# A helical minibinder against a Micromonosporaceae flavin reductase

The binder covered a largely nonpolar surface of a flavin reductase from Micromonosporaceae, formed by target helices and the neighboring loops, with charged residues along its edges. The binder had 92 residues and met this surface with two helices. All structures and binding effects described here were predicted by computation, and none was measured.

Target sequence: MNALPSPGPAHVPSRPSWACAGCGAPWPCPAARTNLTGQYAERTVDLAVYLCMQLHDATGDLLRHHPDDLPGPAEFHARFVGWVRHRRQR

Starting binder sequence: KQRREEERRKQREILERYIKILRERLRELERKLKNEDGSSGGKKKGMIEFLLAIIRAHIRFLIDILDDLDDDDDDDDDEEEVEREEEEERRR

Predicted complex (target, then binder):
């Protein structure tokens, strides 16, 4: 059995870059999305609130560090919440 | 069933409260954008506009989740007829 110290904090955002501390991909990385989906499987509202808080912080870091090189706002928002499960199509 | 129903009510309240907070922030930023008066550099205006777009997108995202909560449980009720003529009569 492996109680690895890495799994606990490994896939969390590094600020201000918001790269995943564990794998270097833009957070939420694929592993983080999988972990959050499992952790919040029946609590979509709690997940949405959590991701909103992260989005808020990431937006602040982006504005502070790259004010002249902003991504599309819809793209940035979708990075944080666009992978969250949808119940229906509209 | 009752425990699930109460949990949905709590989740709805959380979402509604958070949306209210976001709308207040939206109004503050809209005021700041007006106060730029068009004389400021495009950088500050662009930053405020970016933040506005993020908040608006997020409010819409939360409203979609709120609608999903209603559709999953309470909207399957006989109260679907609430959209019909009888609800309009009650509002008279």
């Amino acid at each position: 059995m492996n109680a690895l110290p890495s799994p606990g904090p490994a896939h969390v955002p590094s600020r201000p870059s918001w790269a995943c501390a564990g794998c270097g991909a833009p957070w939420p990385c694929p592993a983080a999305r999988t972990n959050l989906t499992g952790q919040y499987a029946e609590r979509t509202v709690d997940l949405a609130v959590y991701l909103c808080m992260q989005l808020h912080d990431a937006t602040g870091d982006l504005l502070r560090h790259h004010p002249d090189d902003l991504p599309g706002p819809a793209e940035f928002h979708a990075r944080f919440v666009g992978w969250v499960r949808h119940r229906r199509q509209r | 069933k009752q425990r699930r129903e109460e949990e949905r009510r709590k989740q709805r309240e959380i979402l509604e409260r958070y949306i209210k907070i976001l709308r207040e922030r939206l109004r503050e930023l809209e005021r700041k954008l007006k106060n730029e008066d068009g004389s400021s550099g495009g950088k500050k205006k662009g930053m405020i506009e970016f933040l506005l777009a993020i908040i608006r997108a997020h409010i819409r995202f939360l409203i979609d989740i709120l609608d999903d909560l209603d559709d999953d449980d309470d909207d399957d009720d006989d109260e679907e007829e609430v959209e019909r003529e009888e609800e309009e009569e009650r509002r008279r």

Each step changed the working design, the best binder found up to that point, and was compared with it.

## The rim at target R88, D68 and H56

Step 1, D71->A in the binder's second helix, left predicted binding about the same. The aspartate had formed a salt bridge with target R88, whereas alanine made no lasting contact. That ion pair appeared dispensable, and the working design stayed as it was.

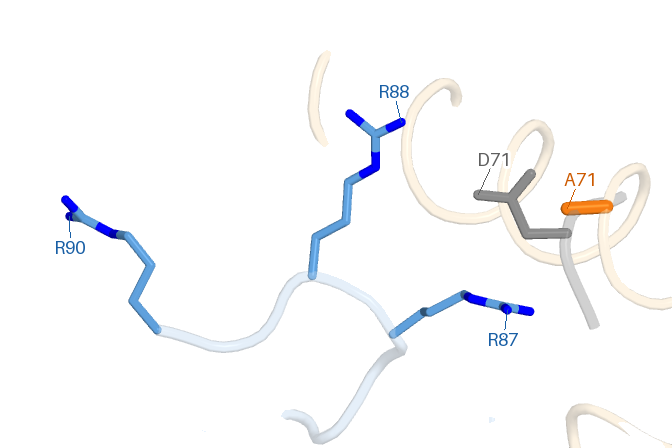
D71->A near target R87, R88 and R90, with the old side chain in gray, the new one in orange and target residues in blue. Here and below, any dashes link polar atoms that lie close in one sampled model; the text follows the consensus of the predictions, so the two can differ.

In step 2, K43->E in the second helix ranked level with the working design and was not kept. A salt bridge to target D68 gave way to two negative charges side by side, and binder D72 lost its bridge to target R87. Water may have screened these charges enough to make the reversal tolerable.

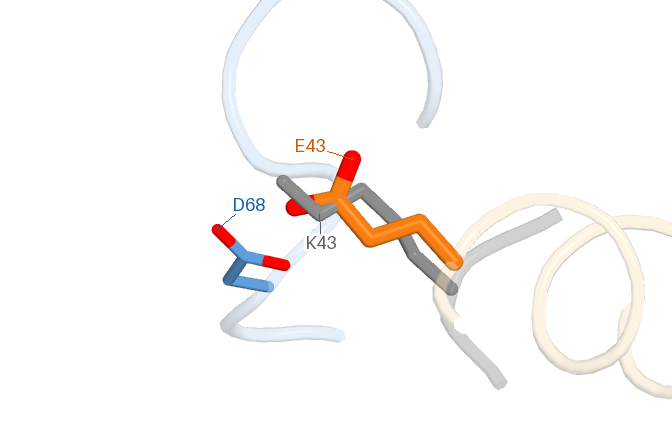
K43->E beside target D68.

Step 3, R25->S in the first helix, made no appreciable difference to predicted affinity and was set aside. The arginine had only grazed target H56, so the shorter serine had little to lose. The bridge from binder D71 to target R88 also disappeared.

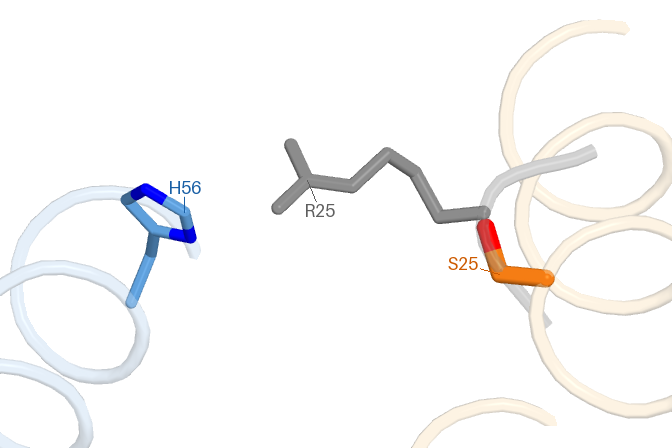
R25->S near target H56.

## The surface from target P73 to C52

Step 4, F50->E in the second helix, was computed to be strongly unfavorable. The phenylalanine had nestled among target T59, L62, L70, P71, P73 and F76. With glutamate, the binder could not be placed on the target with confidence, so the new contacts were unknown. Putting a charge where an aromatic ring had filled a hydrophobic pocket was the likely cause, and F50 was retained.

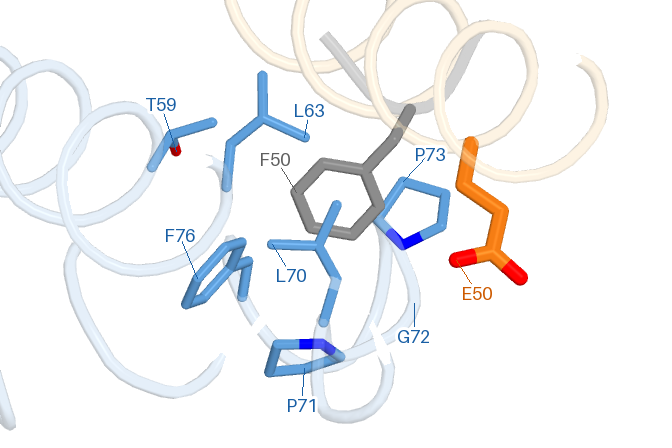
F50->E with target T59, L63, L70, P71, G72, P73 and F76.

With H58->M in step 5, also in the second helix, predicted binding was much stronger. Histidine had touched target C52, L55 and H77 and hydrogen-bonded to H77. Methionine gave up H77 but stayed against C52 and L55. Nearby, binder A57 gained a backbone hydrogen bond to target H77, binder F61 reached target C52 and binder L62 reached target A48, while the salt bridges of binder D71 and D72 were lost. A flexible, nonpolar side chain probably suited this site better and let the helix settle against the target. This variant became the working design.

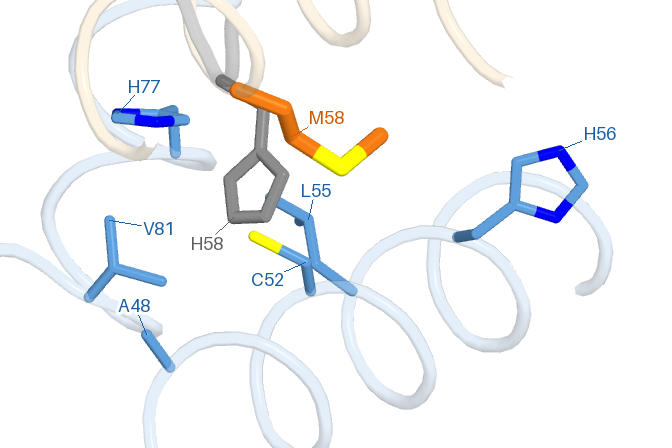
H58->M with target A48, C52, L55, H56, H77 and V81.

## The first helix and the target's D68 loop

Step 6, Y18->F/R25->E/K43->R/G46->R, scored above the working design. In the first helix, F18 kept the tyrosine's contacts with target V49 and C52 and added M53, while E25 formed a hydrogen bond with target H56. In the second helix, R43 preserved the salt bridge to target D68 and also leaned on P67. R46 made its own bridge to target D68, where glycine had merely brushed L70. Better nonpolar contact and complementary polar groups could both have helped, but no replacement could be credited alone. All four were carried forward.

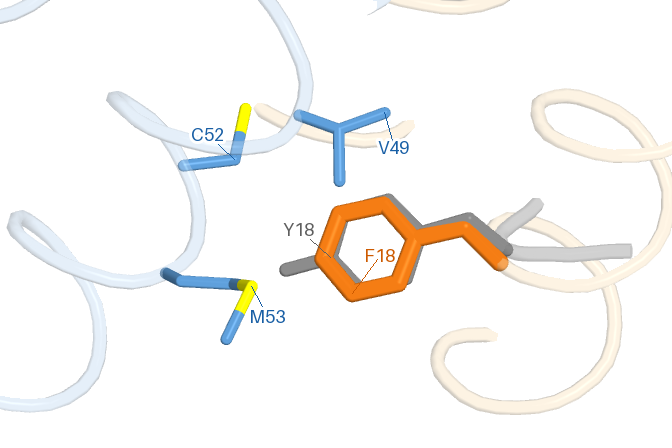
Y18->F with target V49, C52 and M53.

For step 7, I21->Q in the first helix, predicted affinity was essentially unchanged. Neither side chain made steady contact with the target, which probably explained the indifference to polarity. Isoleucine was left in place.

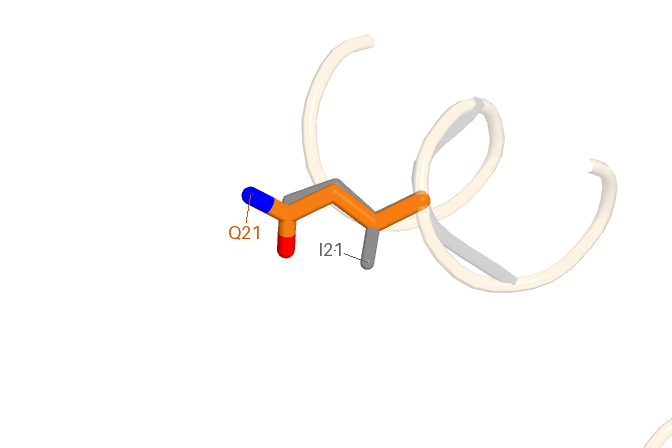
I21->Q, with no target residue close enough to be drawn.

## The face of the second helix and its margins

Step 8, F50->Y/M58->I/F61->I/D72->W, ranked lower than the working design and was dropped. Y50 hydrogen-bonded to the backbone of target P71 but no longer touched F76, and I58 kept the methionine's partners. F61 had spanned target A48, C52, V81 and V84, whereas I61 reached only V81. W72 gained contact with target R88, and binder A57 lost its hydrogen bond to target H77. The new contacts may not have made up for the reduced aromatic packing, although the individual effects could not be separated.

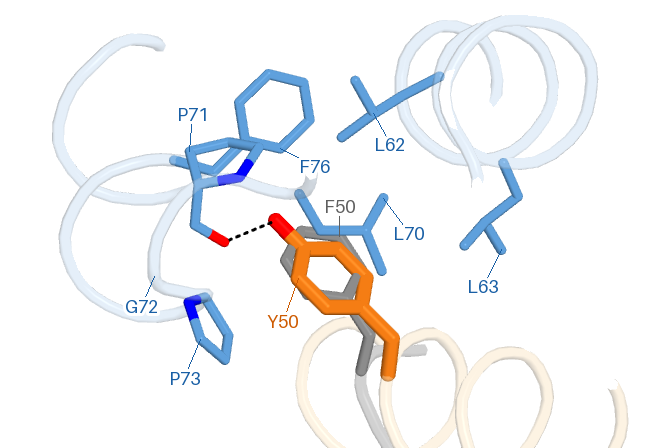
F50->Y with target L62, L63, L70, P71, G72, P73 and F76.

A57->L, in step 9, was computed to be roughly neutral and was not adopted. Leucine kept the alanine's contact and backbone hydrogen bond with target H77 and extended to P73 and A74. There was room for a larger side chain, but the added contact brought no clear predicted benefit.

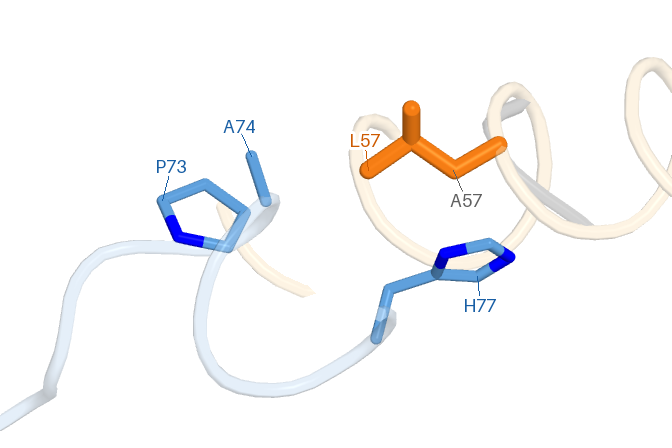
A57->L with target P73, A74 and H77.

In step 10, R46->Q/I55->K/F61->L/L62->Q scored far below the working design. Q46 lost the salt bridge to target D68, while K55 hydrogen-bonded to target H56 and binder E25 lost its hold on that histidine. Of the phenylalanine's partners, L61 kept only target V81. Q62 just skimmed target A48, V49 and C52, where leucine had rested firmly on C52, and binder F18 lost target M53. Thinner nonpolar coverage and the missing ion pair were both plausible causes, and the set was discarded.

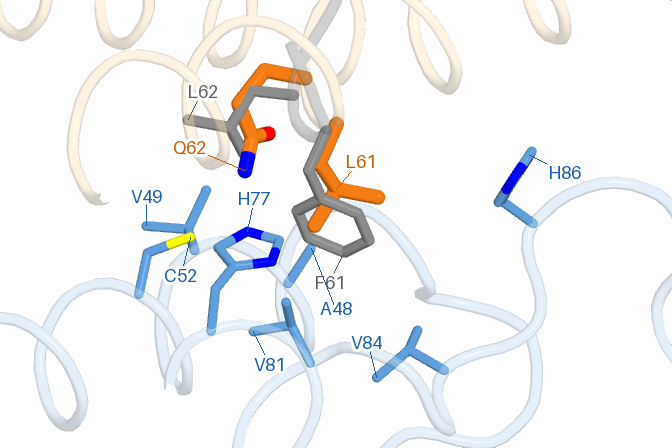
F61->L/L62->Q with target A48, V49, C52, H77, V81, V84 and H86.

Predicted binding was much weaker after step 11, F50->K/I54->M/I55->V/F61->L. K50 touched only target L70, leaving the rest of the pocket it had inherited. L61 met target H77 and V81 but lost A48, C52 and V84, and binder M58 also came away from target C52. M54 kept the isoleucine's contacts with target L55, P73 and F76 and added T59, while V55 lost only a marginal contact. Removal of the two aromatic rings was the likeliest explanation, in keeping with step 4 for position 50. None of the replacements was kept.

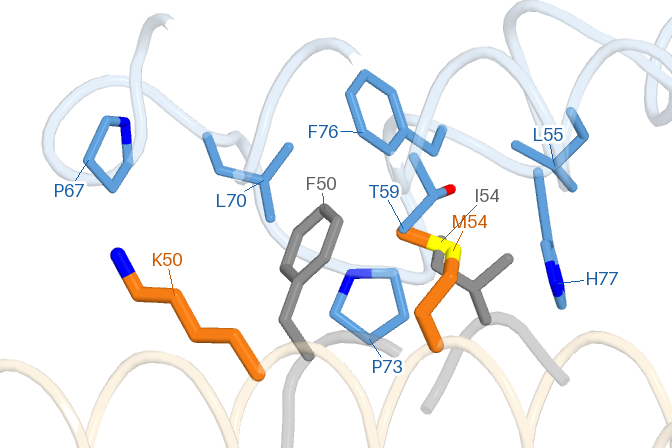
F50->K/I54->M with target L55, T59, P67, L70, P73, F76 and H77.

Step 12, D77->E, ranked about the same as the working design, which stayed unchanged. This second-helix position kept its negative charge and had no stable contact with the target in either form.

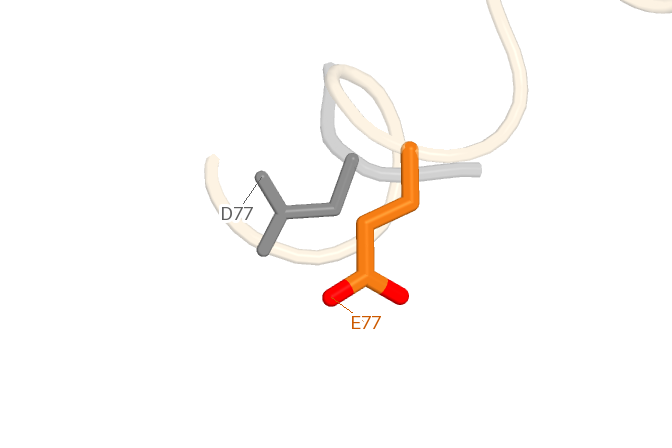
D77->E, with no target residue near enough to be shown.

Step 13, A53->D, had no clear effect on predicted affinity and was not carried forward. Aspartate lay against target P73 as alanine had. Unlike binder position 50, this site accepted an acid, perhaps because the carboxylate could remain in water at the pocket's edge.

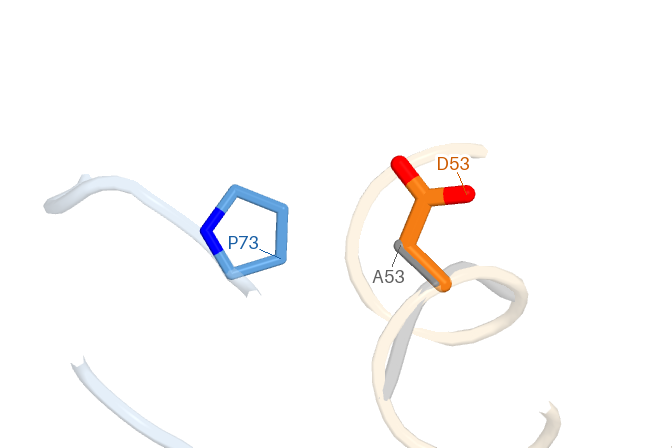
A53->D beside target P73.

## The target's V45 to V84 surface and R88 edge

Step 14, L15->K/L51->E/M58->G/F61->H, was computed to be highly unfavorable and was rejected. K15, in the first helix, loosened the contact with target V45, and E51 lost target T59. G58 made a backbone hydrogen bond to target H77 but had no side chain to cover C52, L55 and H56. H61 touched target H77 and V81 while losing A48, C52 and V84. Each replacement removed a hydrophobic side chain from the interface, so the penalty may well have been shared.

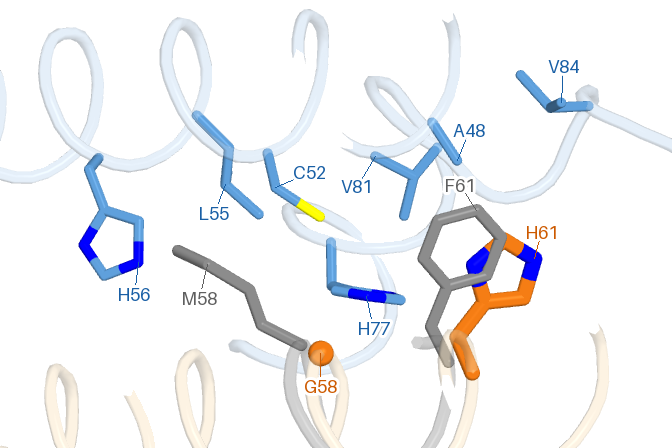
F61->H/M58->G with target A48, C52, L55, H56, H77, V81 and V84.

With F61->W in step 15, the design scored on a par with the working design. Tryptophan preserved the contacts with target A48, C52, V81 and V84 and added H77, and binder D68 gained a hydrogen bond to target H86. Isoleucine, leucine and histidine had each covered less of this patch, suggesting that it suited a broad hydrophobic ring, though those residues had been tried only alongside other replacements. F61 was retained.

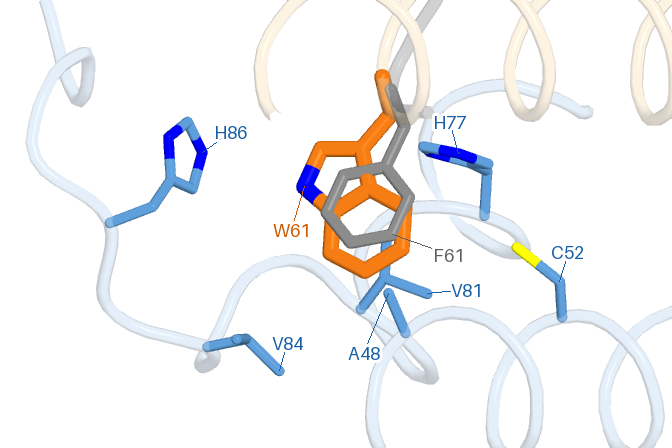
F61->W with target A48, C52, H77, V81, V84 and H86.

Step 16, D67->E in the second helix, left predicted binding much as it was and was not kept. The longer glutamate reached target R88 and formed a salt bridge where aspartate had made no steady contact. As in step 1, pairing with this arginine seemed to matter little.

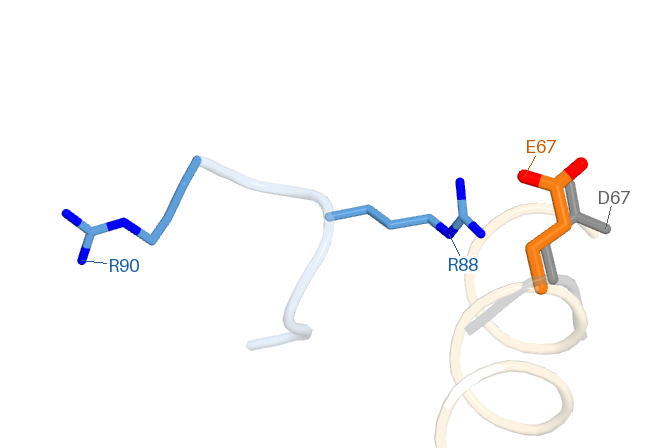
D67->E near target R88 and R90.

## The resulting interface

The best design overall came from step 6 and carried Y18->F/R25->E/K43->R/G46->R/H58->M. It ranked far higher than the starting binder, and its interface was predicted with confidence.

Final binder sequence: KQRREEERRKQREILERFIKILREELRELERKLKNEDGSSGGRKKRMIEFLLAIIRAMIRFLIDILDDLDDDDDDDDDEEEVEREEEEERRR

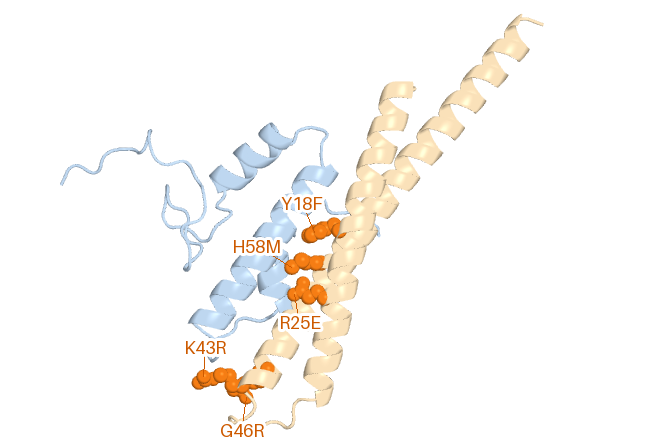
The whole final complex, with the target in pale blue, the binder in pale orange and side chains that differ from the start as orange spheres.

The predictions favored a continuous nonpolar face on the binder's second helix. That meant phenylalanine at position 50 in the pocket around target L62, L70, P73 and F76, methionine rather than histidine at 58 against target C52 and L55, and phenylalanine or tryptophan at 61 across target A48, C52, V81 and V84. Binder M47, L51, I54 and L62 filled out this face, and L15 and F18 extended it over target V45, V49 and M53.

At the rim, the favored design set binder R43 and R46 beside target D68 and binder E25 beside target H56, although these were supported only as a group together with F18. Salt bridges to target R88 and extra bulk at binder position 57 offered no clear predicted gain. The clearest thing to avoid was a charge at binder position 50, followed by combinations that made the side chains at 58, 61 and 62 smaller or more polar.